Mutational analysis of a minibinder against an Anaerolineales cation transporter

The target was a cation transporter from Anaerolineales, possibly a single domain of it: MVDIVLNLESLQKPANATHLAQALKQVSGVTAVHIDPITLQTAVAYDPQKADTFTLVTAAQDNDYRVLTESVTLFVGGMSCASCAFHVETALTDVPGVVAADVDLQTGETAVTITDNEIGLNTLFEAIEEAGYYPSGLVFHQTIIDR

The starting design was a minibinder of 72 residues: GYRFPFKNNVIPFPNRRVSIEELLEELEKNGESVEREVEVKFSKGSRYLATITLTLEGDDLYLRIDFKKLPN

Computed backbone of the complex, before any changes:
């Protein structure tokens, strides 16, 4: 069993946390859902053989919630072909809290989309090593608006 | 302030934690770029030299990590 936290914003007003909790509980493999009624932080416990972060995010979006995410660029060594890229993408999306991973073979960059900010970047790098590749770096960028 | 996709603006490794806040303080003292090298170890014992660079270019803040694998 695995736990993740989704950070959500309701697109409907008023938000209906009870309806969202019922919808998430209907996803195969979900065993528990807890929604903070003020912040909408949503803890989900699930069987990772039946569901993944993408499945849970899709269910929330289908119920008119926007899932708040962060994106980082990882650099992965040892990739030479499209099947290598797919293995890396799969290894990353198997990490709880990763929504998507997209390798750009032309640039060699891997864009990783994360919803659960409790995961450590070391976990992503270790998933790369388990898949048979090696981490070579990371870039994160932000434009400063309020100093 | 600054916001990174790391809890509490700390880069966590099993053998040490790297504070982005400390790097930001150094950036304010030293101008447009700060670099720090640390040895890190992943959970399975792999060792890397991590070169962490924080760079300010106009209104854009970049965090870069480069890993060089170390012999066991």
């Amino acid at each position: 069993m695995v736990d993740i936290v989704l950070n959500l914003e309701s697109l409907q007003k008023p938000a209906n946390a009870t309806h969202l909790a019922q919808a998430l509980k209907q996803v195969s493999g979900v065993t528990a859902v807890h929604i903070d009624p003020i912040t909408l932080q949503t803890a989900v416990a699930y069987d990772p053989q039946k569901a993944d972060t993408f499945t849970l995010v899709t269910a929330a979006q289908d119920n008119d919630y926007r899932v708040l995410t962060e994106s980082v660029t990882l650099f992965v060594g040892g990739m030479s072909c499209a099947s290598c890229a797919f293995h890396v993408e799969t290894a990353l999306t198997d990490v709880p809290g990763v929504v998507a991973a997209d390798v750009d073979l032309q640039t060699g960059e891997t864009a990783v989309t994360i919803t659960d900010n409790e995961i450590g970047l070391n976990t992503l790098f270790e998933a790369i090593e388990e898949a048979g590749y090696y981490p070579s770096g990371l870039v994160f960028h932000q434009t400063i608006i309020d100093r | 302030g600054y916001r990174f996709p790391f809890k509490n603006n700390v880069i966590p490794f099993p053998n040490r934690r790297v504070s982005i806040e400390e790097l930001l303080e150094e950036l304010e003292k030293n101008g447009e770029s700060v670099e720090r090298e640390v040895e890190v170890k992943f959970s399975k014992g792999s060792r890397y030299l991590a070169t962490i660079t924080l760079t300010l270019e106009g209104d854009d803040l970049y965090l870069r990590i480069d890993f060089k694998k170390l012999p066991n």

The site comprised a strand edge and a neighbouring helix of the target. Binder residues 59 to 67, mostly in the fifth strand, paired backbone to backbone with target residues S136 to I144. Binder residues 42 to 48 met the helix, which presented F125 and the acidic E126, E129 and E130. All structures and binding outcomes described here were computed, not measured.

The first candidate was Y48Q + I65T. Binder Y48, in the fourth strand, had touched target P135 and hydrogen-bonded to E129, while binder I65 had paired with and rested against target L138. After these mutations, the binder was predicted to bind far more loosely. It shifted on the target, neither new residue kept a stable contact, and binder S43 and S46 lost their bonds to the helix. The effects of the two mutations could not be separated.

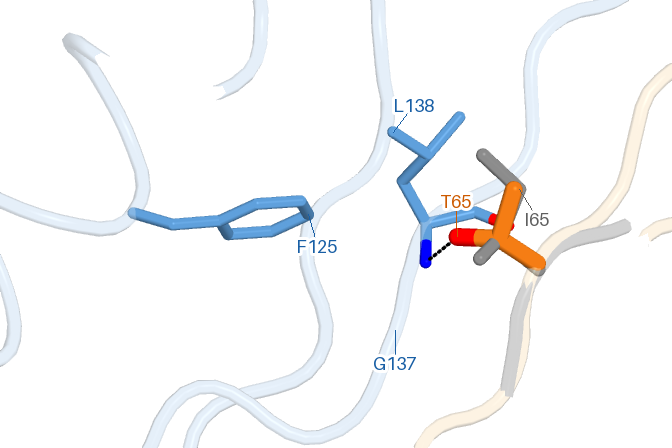
I65T near target F125, G137 and L138, with the old side chain in gray, the new one in orange and target residues in blue. Each close-up shows one of several predicted models, with close polar atoms joined by dashes; only those that persist from model to model count as bonds in the text.

The starting design remained the current lead. K44R altered a loop lysine that formed a salt bridge with target E130, and it neither helped nor hurt modelled binding. Arginine still touched E130 but made no bridge, suggesting that this ion pair contributed little.

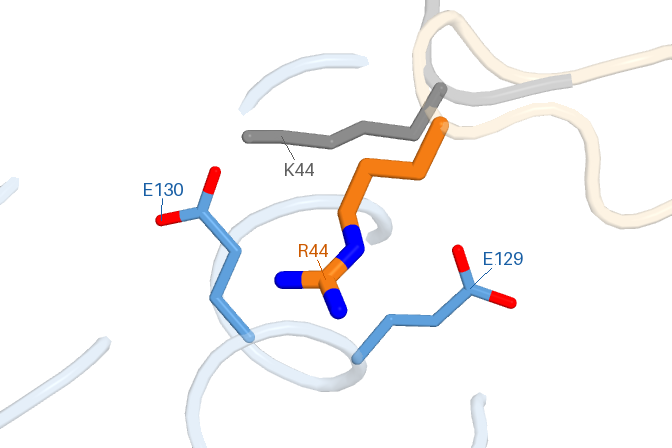
K44R beside target E129 and E130.

I65T + F67M changed the fifth-strand residues lying against target L138 and against F125, S136 and G137, respectively. For this pair, predicted binding was lower. Backbone pairing survived, but threonine no longer packed against L138 and methionine did not contact G137. Reduced nonpolar packing was a plausible cause, although neither mutation was tested alone.

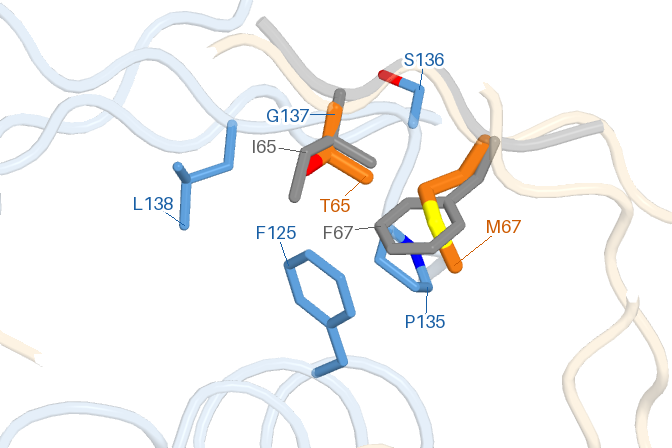
I65T + F67M with target F125 and P135 to L138.

F42Y added a hydroxyl to a third-strand ring that lay on target F125 and E126. With it introduced, computed affinity fell. Tyrosine kept those contacts and gained a hydrogen bond to target N122, which perhaps did not repay the cost of stripping water from the hydroxyl.

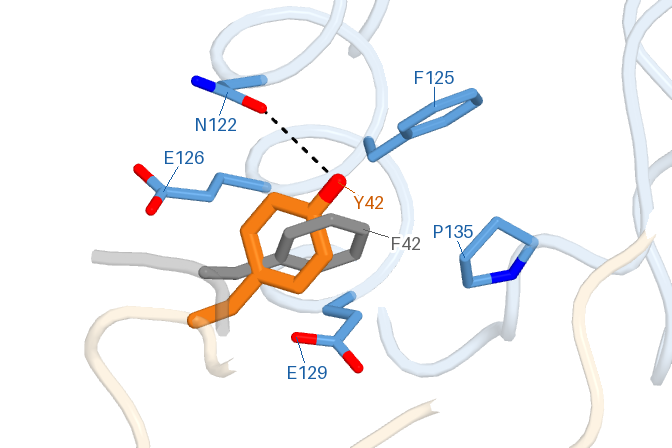
F42Y among target N122, F125, E126, E129 and P135.

S43N replaced a loop serine that bonded to target E126 through both backbone and side chain. In the model, it did not appreciably alter binding. Asparagine preserved these bonds and lay closer against E126, so either polar residue appeared adequate.

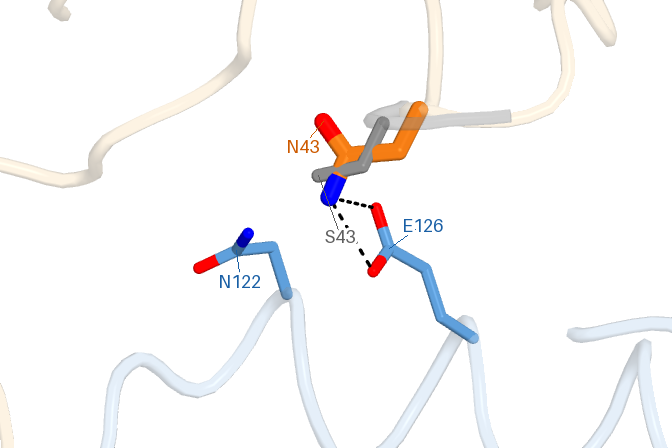
S43N near target N122 and E126.

Y48I removed the ring that engaged target E129 and P135. After this mutation, the binder was expected to bind much as before. Isoleucine made no persistent contact, and binder S46 lost its bond to E129. The tyrosine therefore seemed dispensable, at least with I65 intact.

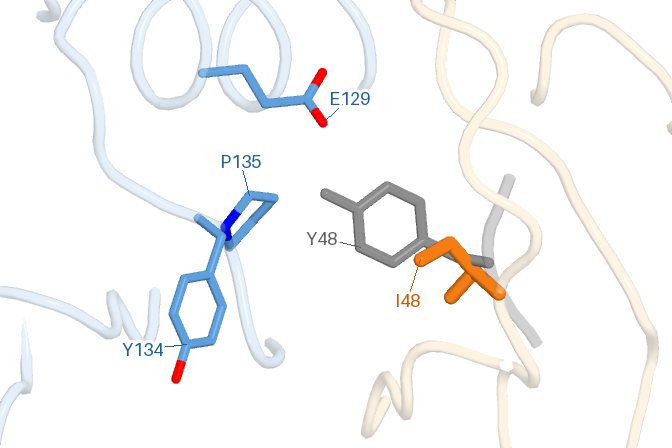
Y48I with target E129, Y134 and P135.

I65L reshaped the side chain resting on target L138, which neither helped nor hurt predicted binding. Leucine retained the pairing and packing with L138 and also reached target F125, consistent with a position that accepted either aliphatic shape.

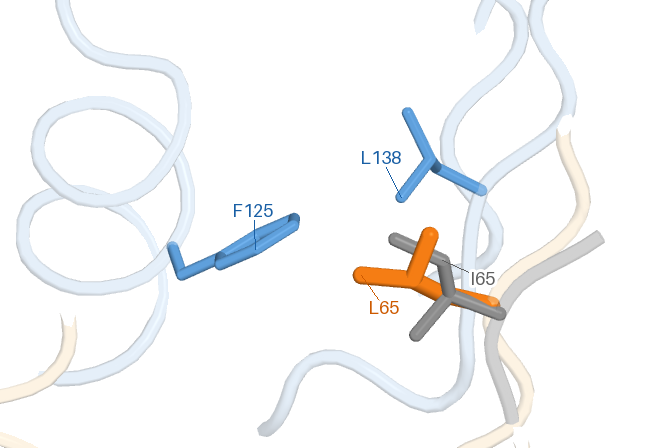
I65L near target F125 and L138.

Y62W enlarged a fifth-strand ring that leaned on target H141. For this candidate, computed binding was higher, and it replaced the starting design as the current lead. Tryptophan spanned target V139 as well as H141. These side chains projected from the same face of their strand, which the broader indole probably covered more fully.

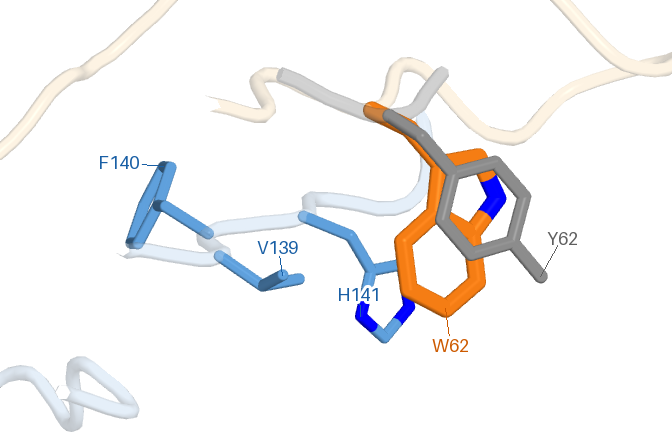
Y62W alongside target V139, F140 and H141.

L61N changed the adjacent leucine, whose backbone paired with target Q142. With asparagine introduced, predicted affinity fell sharply. The pairing held, but contacts elsewhere rearranged: binder Y2 exchanged target I144 for F140, and binder S43 lost its backbone bond to target E126. The leucine may have helped to hold the binder in shape.

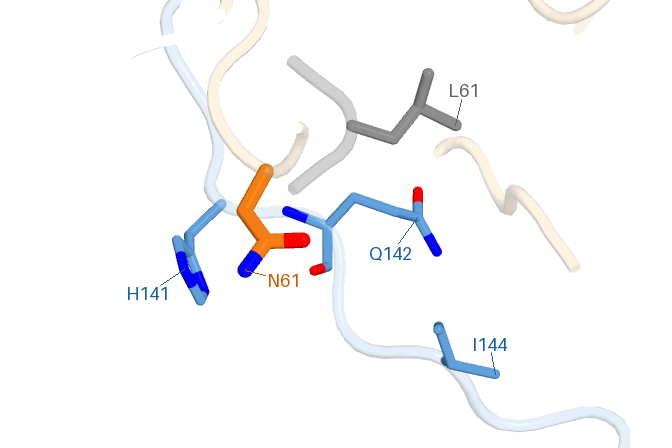
L61N near target H141, Q142 and I144.

L61E placed an acid at the same position opposite target Q142, and greatly reduced modelled binding. Again the pairing survived while other bonds broke, here from binder R3 to target Q142 and from binder S43 to target E126. Both polar replacements thus pointed to a structural need for a hydrophobic side chain.

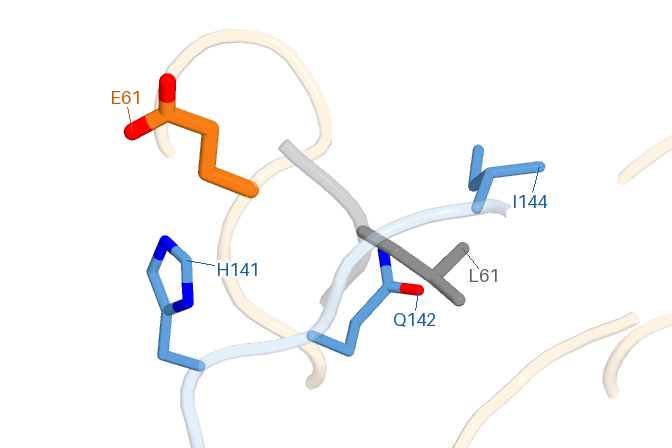
L61E near target H141, Q142 and I144.

P12E replaced a first-strand proline that only grazed target G120, L121 and N122. After this mutation, the binder was predicted to bind more tightly, and the candidate became the current lead. Binder E12 made a backbone hydrogen bond to target N122, and binder K7 paired with target I119. Because proline lacks an amide hydrogen and constrains the chain, its removal may have mattered more than the added charge.

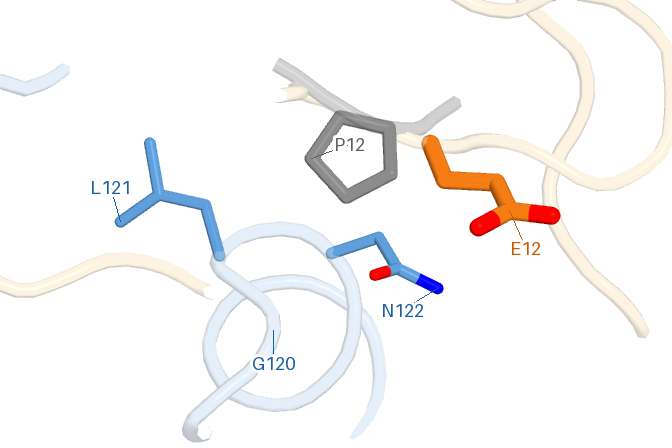
P12E beside target G120, L121 and N122.

F42M + D66V altered the phenylalanine then touching target F125, E126, E129 and P135, together with a fifth-strand aspartate at the fringe of target S136 and G137. The pair helped computed binding, and both mutations entered the current lead. Methionine kept the helix contacts but not P135, valine remained peripheral, and binder L63 gained packing against target L138. Methionine's flexibility or valine's preference for strands could have contributed, but neither was isolated.

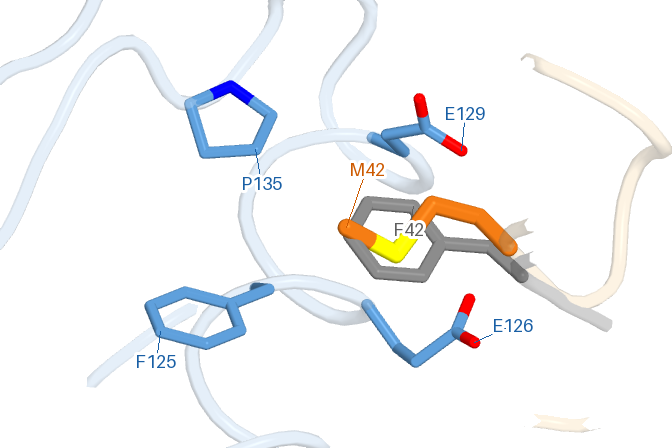
F42M with target F125, E126, E129 and P135.

M42V shortened the side chain now covering target F125, E126 and E129. For this candidate, predicted binding was steady, and methionine was retained. Valine touched the same residues and made a backbone bond to target N122, while binder E12 lost its own and binder S43 switched from target E126 to E129. These exchanges may have cancelled out.

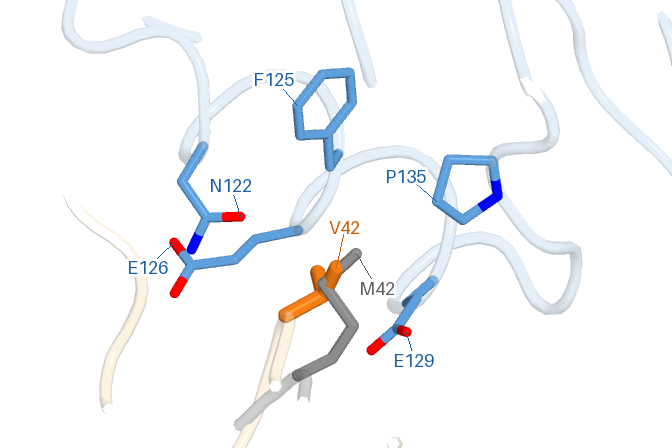
M42V among target N122, F125, E126, E129 and P135.

L56Y changed a fourth-strand leucine in marginal contact with target I144. With tyrosine introduced, modelled affinity held steady. The ring engaged I144 no more closely, suggesting that the position lay outside the main interface.

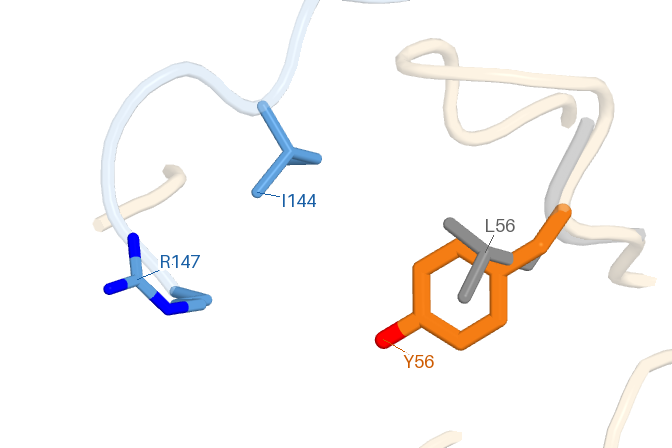
L56Y near target I144 and R147.

L56R put a positive charge at the same position near target I144, and left expected binding essentially unaltered. The arginine approached the similarly charged target R147, but solvent may have screened any repulsion. The current lead kept its leucine.

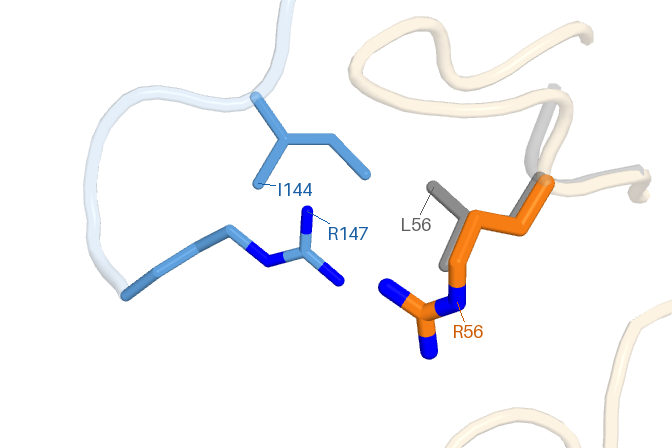
L56R near target I144 and R147.

K7Y replaced a loop lysine that lay against target E118 and paired with I119. Afterwards, the binder was predicted to bind about as before, and the mutation was not adopted. Tyrosine reproduced both interactions, which apparently did not require a positive charge.

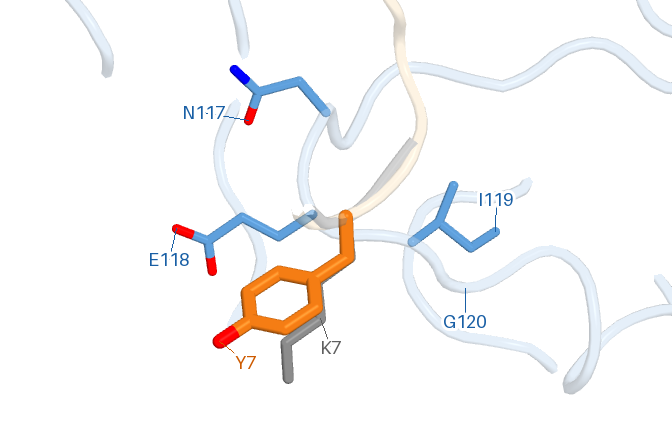
K7Y alongside target N117 to G120.

I20L changed a residue in the binder's first helix that had no lasting contact with the target. It helped computed binding and was carried into the current lead. Leucine made no stable contact either, and binder L61 lost its packing against target I144, so the contacts did not explain the gain.

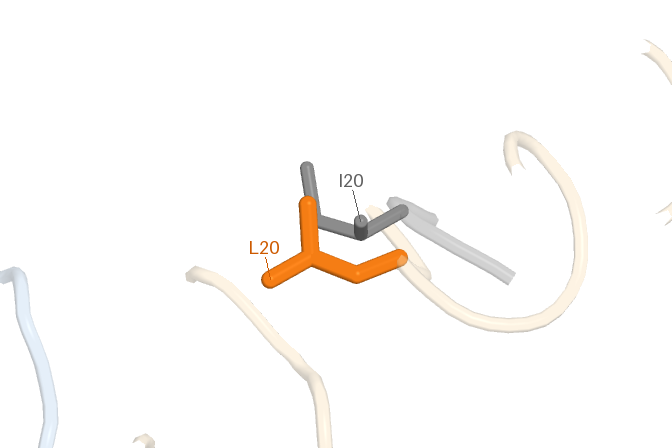
I20L, with no target residue close enough to be drawn.

The best design overall carried P12E + I20L + F42M + Y62W + D66V and was predicted to bind far better than the starting design, with a confidently modelled interface. Its sequence was: GYRFPFKNNVIEFPNRRVSLEELLEELEKNGESVEREVEVKMSKGSRYLATITLTLEGDDLWLRIVFKKLPN

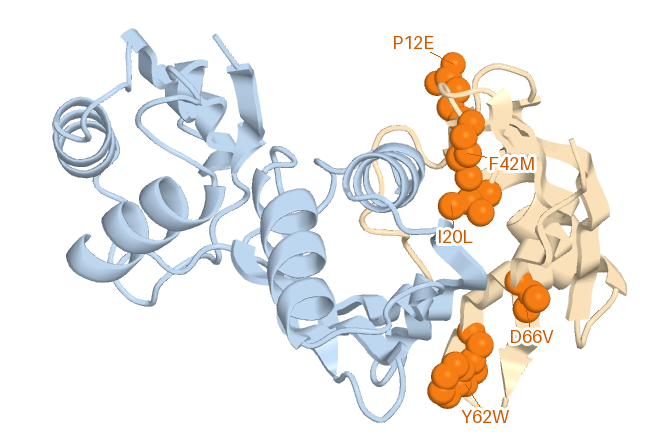
The final complex, with the target in pale blue, the binder in pale orange and side chains that differ from the start as orange spheres.

Taken together, the predictions favored a binder that paired a strand with target S136 to I144 and supported it with hydrophobic side chains. On the binder, this meant leucine at 61, tryptophan at 62 over target V139 and H141, and isoleucine or leucine at 65 against target L138, with phenylalanine retained at 67 beside target F125. Facing the helix, they favored a nonpolar residue at binder position 42 (methionine or valine, with valine at 66) and accepted serine or asparagine at 43 for bonding to target E126. They also preferred glutamate to proline at binder position 12, near target N122, and leucine at 20 for reasons that remained unclear.

Binder positions 7, 44, 48 and 56 tolerated the single mutations tried. The predictions argued against a polar or acidic residue at 61, tyrosine at 42, and threonine at 65 in combination with either Y48Q or F67M.